Researcher: The target is the UPF0346 protein GTNG_1419 from Geobacillus, or possibly one domain of it: MEKSFYRYLLRFRHGYEEDPVVRFANGAYDDHGFPKGSADYEELSGYLELNGDYLESMVIFDELWEQFLHET

The starting antibody Fv, numbered sequentially along each chain, is: VH: QVQLQESGPGLVKPSETLSLTCTVSGGSISGQSWSWIRQPPGKGLEWIGYIYVDEFTIYNPSLKSRVTISVDTSKKQFSLKLSSVTAADTAVYYCARSYDPKKPGELGIWGQGTMVTVSS VL: QSALTQPASVSGSPGQSITISCTGTSSDVGRFYGVSWYQQHPGKAPKFMIYDVSKRPSGVSNRFSGSKSGNTASLTISGLQAEDEADYYCSSDLGGGGIAFGGGTKLTVL

Modeller: Every structure and outcome here is a computed prediction, with no laboratory measurement behind it.

Researcher: Does light-chain p.Tyr33Phe + p.Gly95Asn improve the fit to the target?

Modeller: No, predicted binding is about unchanged, so the starting design remains the baseline. In CDR-L1, Tyr33 rests against the target's His14, whereas Phe33 lies against its Glu18 and Asp19. In CDR-L3, Gly95 grazes the target's Phe12 and Asn95 grazes its Gln67. The pair seems merely to trade contacts.

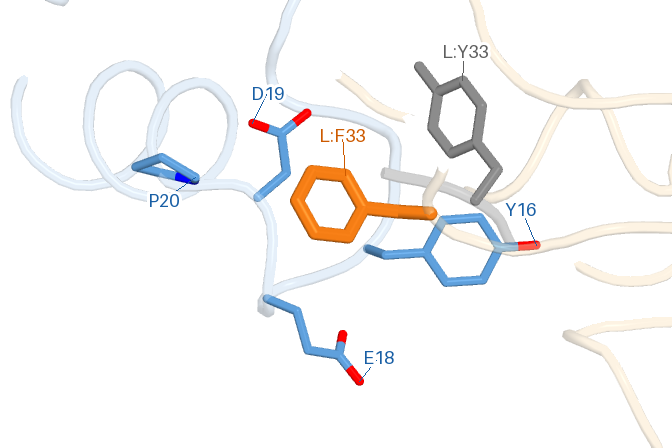
Light-chain p.Tyr33Phe near target Tyr16, Glu18, Asp19 and Pro20, with the old binder overlaid on the new pose, the old side chain gray, the new one orange and target residues blue. Here and below, any dashes link polar atoms that lie close in one sampled model; a bond that most other predictions lack is treated as absent in the text.

Researcher: If heavy-chain p.Ser33Tyr were the only difference, would binding stay the same?

Modeller: No, it is predicted to decrease, and the swap is dropped. Ser33 in CDR-H1 has no stable contact with the target. With the much larger tyrosine, the complex has no reliable pose, so contacts cannot explain the loss.

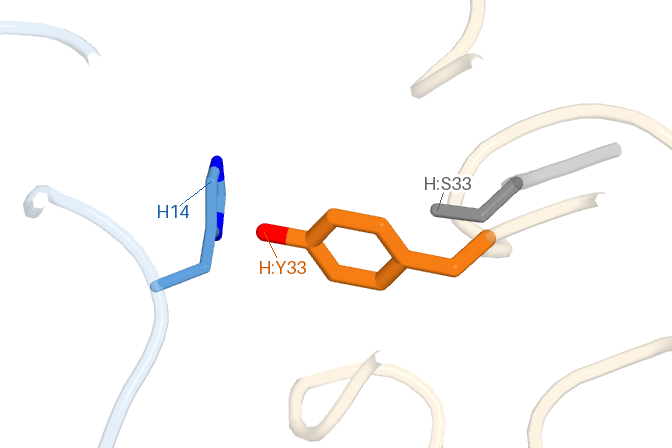
Heavy-chain p.Ser33Tyr beside target His14.

Researcher: Does binding survive light-chain p.Arg31His?

Modeller: Yes, essentially intact in the prediction, and the baseline stands. Arg31 in CDR-L1 forms a salt bridge with the target's Asp19. Histidine, shorter and mostly uncharged, makes no lasting contact. The bridge appears dispensable in this design.

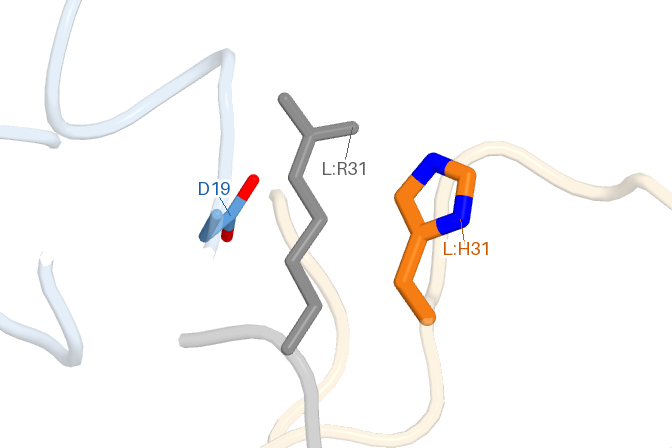
Light-chain p.Arg31His near target Asp19, with the old binder overlaid on the new pose.

Researcher: Does heavy-chain p.Glu55Ser make for a better match?

Modeller: No, modelled binding is much the same, so Glu55 stays. This CDR-H2 residue forms a salt bridge with the target's Arg13, which neutral serine cannot reproduce. That suggests the bridge adds little, although the serine variant's pose is too uncertain to read.

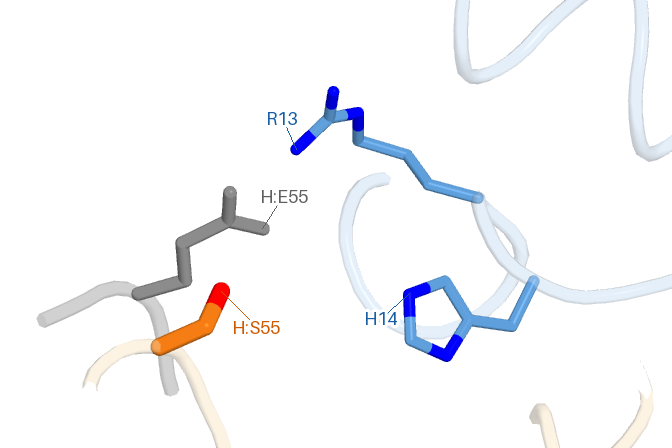
Heavy-chain p.Glu55Ser with target Arg13 and His14.

Researcher: With light-chain p.Gly30Val alone, would binding remain the same?

Modeller: No, it is expected to increase, and this becomes the baseline. Gly30 in CDR-L1 only brushes the target's Tyr16, and Val30 has no consistent target contact. Its neighbour Arg31, however, now packs against the target's Asp19. Valine allows fewer backbone shapes than glycine, so it may steady the loop that presents the arginine.

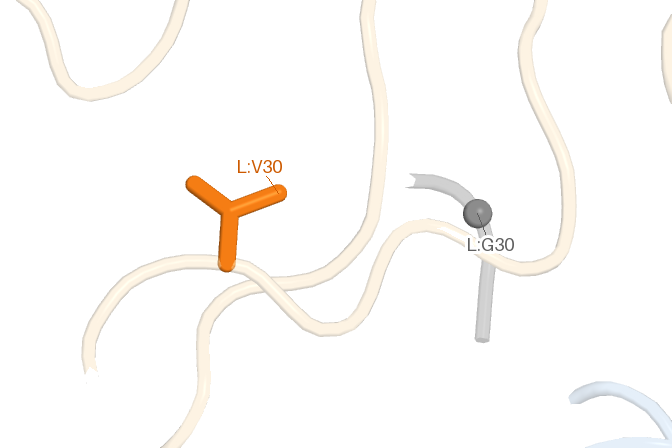
Light-chain p.Gly30Val, with the old binder overlaid on the new pose and no target residue close enough to draw.

Researcher: Does binding hold up under light-chain p.Gly95Phe?

Modeller: Yes, it is predicted to stay about level, and the swap is not kept. Gly95 skims the target's Phe12 and Gln67, while Phe95 lies against its helical residues Glu63, Leu64 and Gln67. A ring suits leucine and the carbon stems of polar side chains, but the added contact brings no clear benefit here.

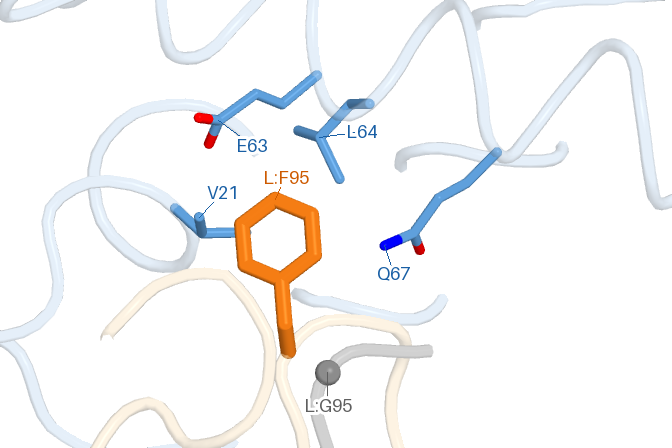
Light-chain p.Gly95Phe with target Val21, Glu63, Leu64 and Gln67.

Researcher: Do heavy-chain p.Lys102Thr + light-chain p.Arg31Pro improve complementarity?

Modeller: No, predicted binding worsens sharply, and both are discarded. Lys102 in CDR-H3 sits near the target's like-charged Arg13, but also packs on its His14 and shares a backbone hydrogen bond with its Gly15. Light-chain Arg31 bridges to the target's Asp19 and leans on both Asp19 and Val21. The variant has no dependable pose. Threonine has less reach and proline could bend CDR-L1, but neither can be singled out.

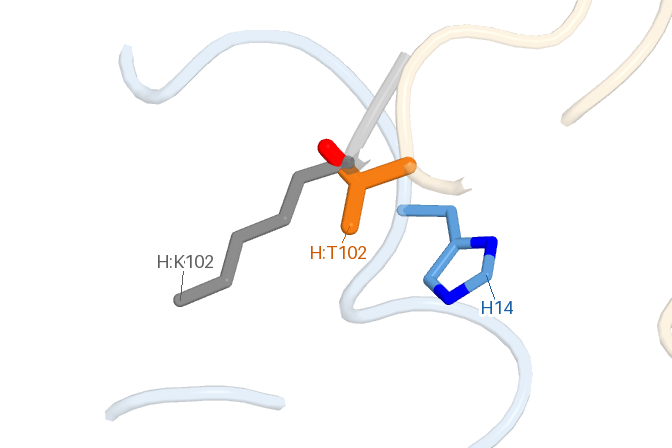
Heavy-chain p.Lys102Thr beside target His14.

Researcher: If heavy-chain p.Ser33Tyr were the only change to the present baseline, would binding be the same?

Modeller: No, it is predicted to rise, and Tyr33 is carried forward. Serine hardly reaches the target's His14, whereas tyrosine packs against it and hydrogen-bonds to it, a natural pairing of polar rings. Heavy-chain Phe56 gives up its own His14 contact, and heavy-chain Lys102 no longer sits close to the target's Arg13.

The same swap fared worse before light-chain Val30 was present. Perhaps Val30 favors a pose in which the tyrosine can fit.

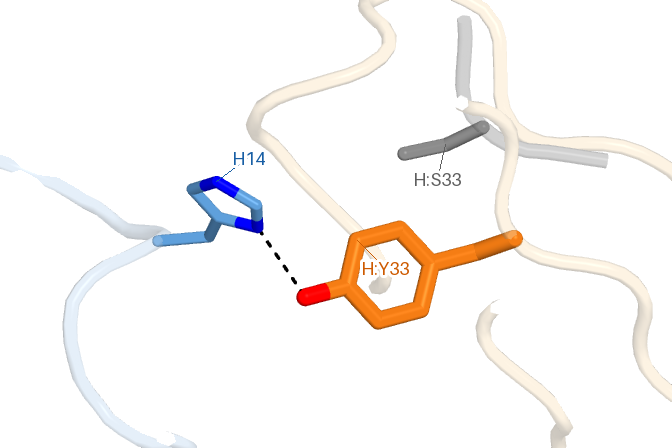
Heavy-chain p.Ser33Tyr with target His14.

Researcher: Does binding come through light-chain p.Phe32Ile intact?

Modeller: No, it weakens in the prediction, so Phe32 stays. Neither side chain steadily touches the target in this setting. Yet light-chain Arg31 loses its salt bridge and packing with the target's Asp19. Light-chain Asp93 gains contact with the target's Tyr16, and light-chain Asp28 leaves the like-charged target Glu63, apparently without compensating. The flat ring may support CDR-L1 better than branched isoleucine does.

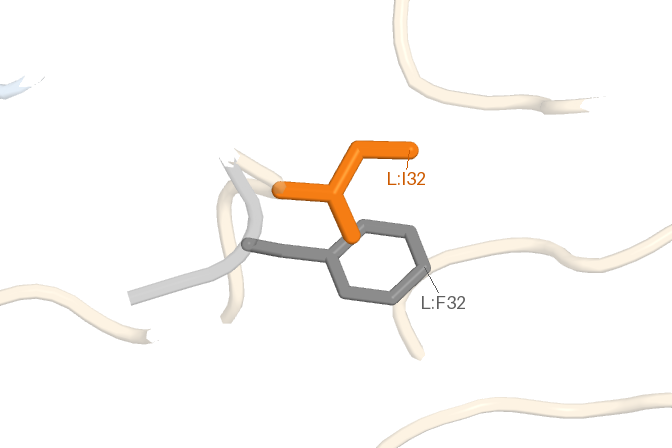
Light-chain p.Phe32Ile, with no target residue close enough to draw.

Researcher: Do heavy-chain p.Tyr33Ser + light-chain p.Gly97Leu improve the interface?

Modeller: No, computed binding is far worse, and the baseline holds. Returning to serine removes the hydrogen bond and packing with the target's His14. In CDR-L3, Leu97 packs on the target's Phe12, which glycine only grazed. Among other shifts, heavy-chain Phe56 moves from the target's Arg11 to His14, and heavy-chain Lys103 leaves the target's Gly15. Losing the tyrosine plausibly contributes, but this step cannot isolate the leucine's effect.

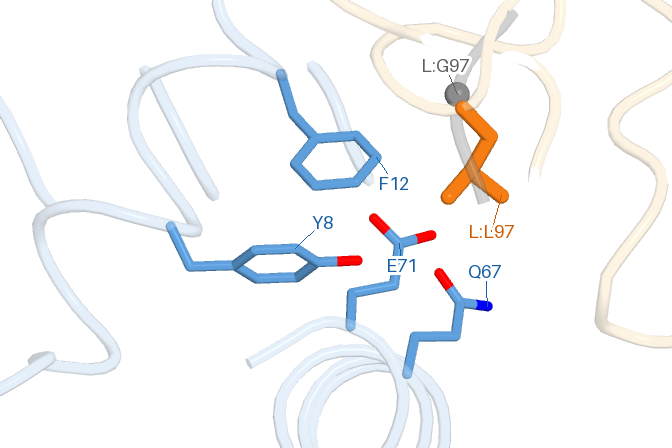
Light-chain p.Gly97Leu with target Tyr8, Phe12, Gln67 and Glu71.

Researcher: If light-chain p.Gly95Phe + p.Gly97Asn were the only differences, would binding stay level?

Modeller: No, it is expected to increase, and both join the baseline. Each glycine made only glancing contact. Phe95 again covers the target's Glu63, Leu64 and Gln67, while Asn97 rests on its Phe12 and hydrogen-bonds to the backbone of its Arg11. A short amide is well suited to meeting exposed backbone. Heavy-chain Ile58 loses contact with Arg11, and light-chain Asp93 is no longer near the like-charged target Asp19.

Phe95 alone was neutral on an earlier baseline, but Asn97 is untested alone, so the credit goes to the pair.

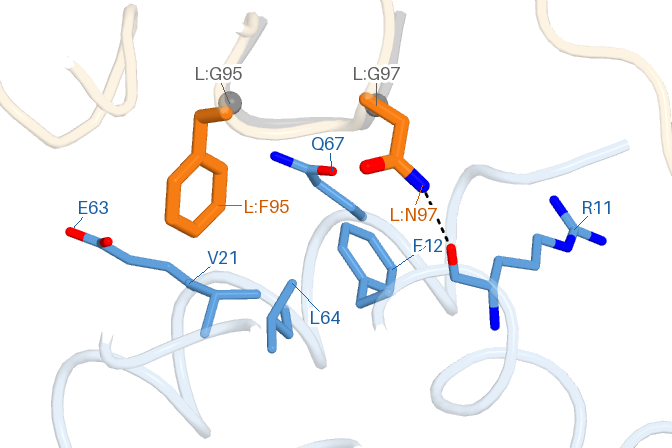
Light-chain p.Gly95Phe + p.Gly97Asn with target Arg11, Phe12, Val21, Glu63, Leu64 and Gln67.

Researcher: Does binding withstand heavy-chain p.Asp100Thr?

Modeller: No, it is predicted to weaken greatly, so Asp100 is retained. Neither residue at this CDR-H3 position holds a contact with the target, yet the pose shifts. Aspartate may help shape the loop, though the contacts do not show how.

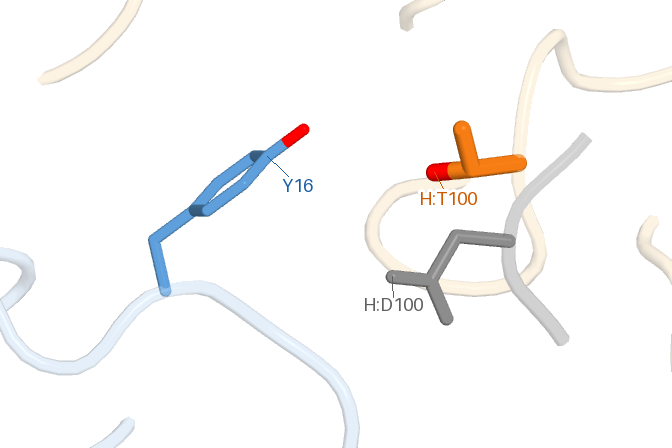
Heavy-chain p.Asp100Thr near target Tyr16.

Researcher: Does light-chain p.Gly96Leu give a closer fit?

Modeller: No, modelled binding falls steeply, and Gly96 stays. Glycine just brushes the target's Phe12 and Gln67, while leucine packs against both and Leu64 too. But on the light chain, Phe95 loses the target's Gln67, Asn97 loses its hydrogen bond to the Arg11 backbone, and Arg31 loses the target's Val21. Bulk here probably displaces better-placed neighbours, or the turn may need glycine's flexibility.

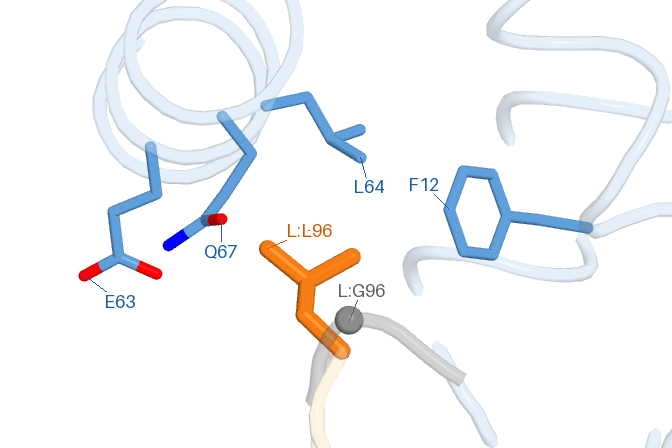
Light-chain p.Gly96Leu with target Phe12, Glu63, Leu64 and Gln67.

Researcher: Would binding be unchanged with only light-chain p.Phe95Tyr?

Modeller: No, a large decrease is predicted, and the swap is rejected. Tyrosine hydrogen-bonds to the target's Glu63 but gives up phenylalanine's packing along that helix. Light-chain Asn97 also loses its hold on the target's Arg11 and Phe12. Heavy-chain Ile58 and Glu106 gain packing on the target's Arg11 and Tyr16, respectively. Satisfying the hydroxyl may pull CDR-L3 out of position.

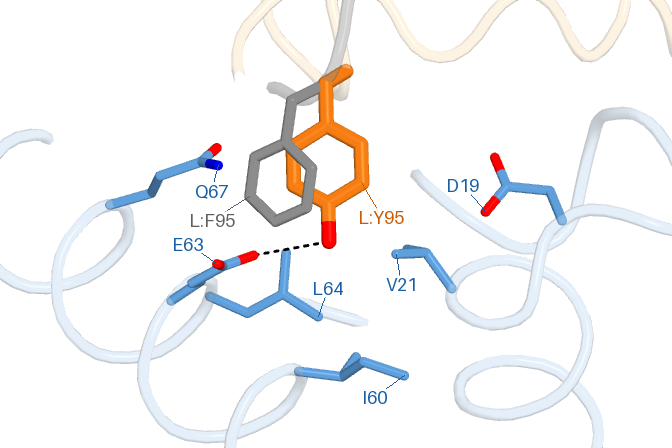
Light-chain p.Phe95Tyr with target Asp19, Val21, Ile60, Glu63, Leu64 and Gln67.

Researcher: Does binding survive light-chain p.Val29Ile?

Modeller: No, it drops heavily in the prediction, so Val29 remains. Neither side chain at this CDR-L1 position engages the target steadily. Even so, the target's Val21 changes partners from light-chain Arg31 to Phe95, and light-chain Asn97 loses the target's Arg11 and Phe12. One extra carbon may disturb how the light-chain loops sit together.

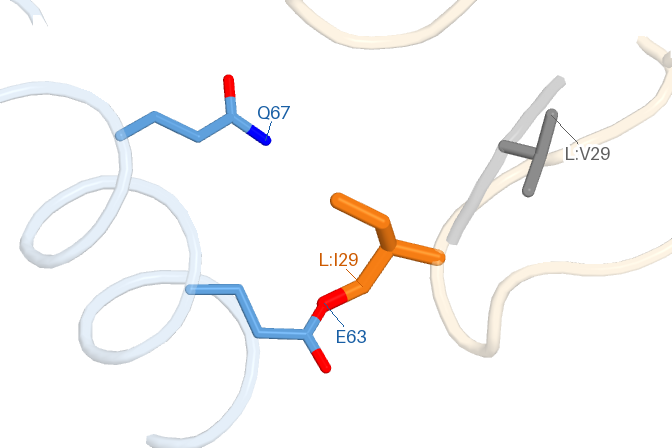
Light-chain p.Val29Ile near target Glu63 and Gln67, with the old binder overlaid on the new pose.

Researcher: Does light-chain p.Arg31Lys + p.Phe32Ile improve complementarity?

Modeller: No, predicted binding is much worse, and neither is kept. Lysine retains the charge but not arginine's contacts with the target's Asp19 and Val21, and position 32 still makes no stable contact. Light-chain Phe95 slips from the target's Leu64 and Gln67 to Val21, and Asn97 loses its hydrogen bond to the Arg11 backbone. Ile32 alone already disrupted the salt bridge, so lysine's share is unclear.

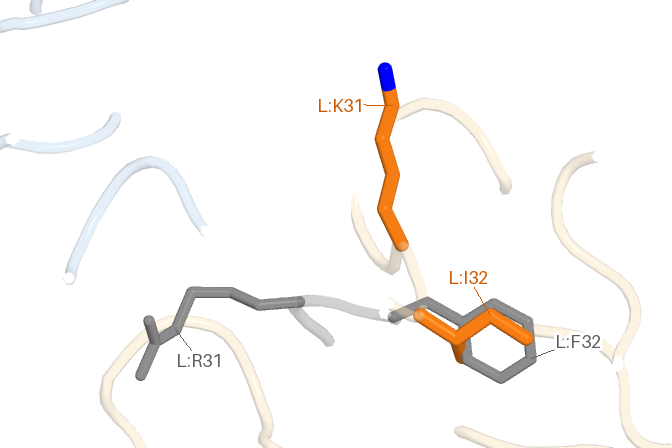
Light-chain p.Arg31Lys + p.Phe32Ile, with the old binder overlaid on the new pose and no target residue close enough to draw.

Researcher: Which design comes out best?

Modeller: The one with heavy-chain p.Ser33Tyr and light-chain p.Gly30Val + p.Gly95Phe + p.Gly97Asn. It is predicted to bind far better than the starting design, with moderate confidence in the interface. Its sequence is: VH: QVQLQESGPGLVKPSETLSLTCTVSGGSISGQYWSWIRQPPGKGLEWIGYIYVDEFTIYNPSLKSRVTISVDTSKKQFSLKLSSVTAADTAVYYCARSYDPKKPGELGIWGQGTMVTVSS VL: QSALTQPASVSGSPGQSITISCTGTSSDVVRFYGVSWYQQHPGKAPKFMIYDVSKRPSGVSNRFSGSKSGNTASLTISGLQAEDEADYYCSSDLFGNGIAFGGGTKLTVL

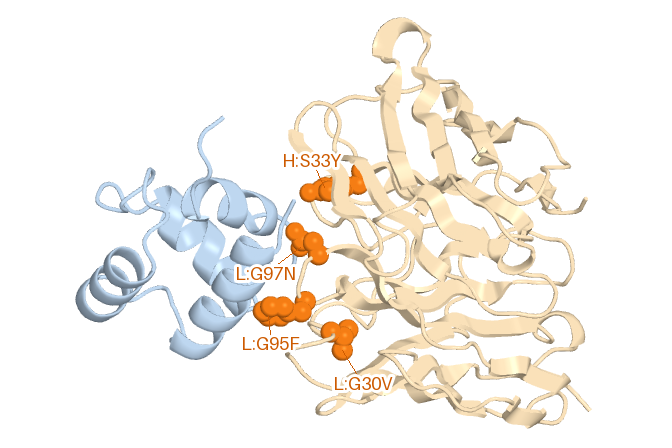
The whole final complex, with the target pale blue, the binder pale orange and side chains that differ from the start as orange spheres.

Researcher: What does this target want from a binder?

Modeller: Around the target's His14 to Tyr16 loop, the predictions favor aromatic rings and long side chains. Heavy-chain Tyr33, in the presence of light-chain Val30, and heavy-chain Tyr52 meet His14, while heavy-chain Lys102 and Lys103 lie along the loop. Light-chain Tyr33 covers the target's Tyr16 and Glu18 to Pro20, and light-chain Arg31 pairs with its Asp19, although that bridge was dispensable at the start.

On the target's helices, they favor a combination: a nonpolar ring at light-chain 95 against Glu63, Leu64 and Gln67, and a small amide at light-chain 97 for Phe12 and the Arg11 backbone.

They disfavor a hydroxyl on that ring, bulk at light-chain 96, and the swaps tried at light-chain Val29 and Phe32 and heavy-chain Asp100, which seem to support the loops without gripping the target. A new contact is a poor trade when it dislodges its neighbours.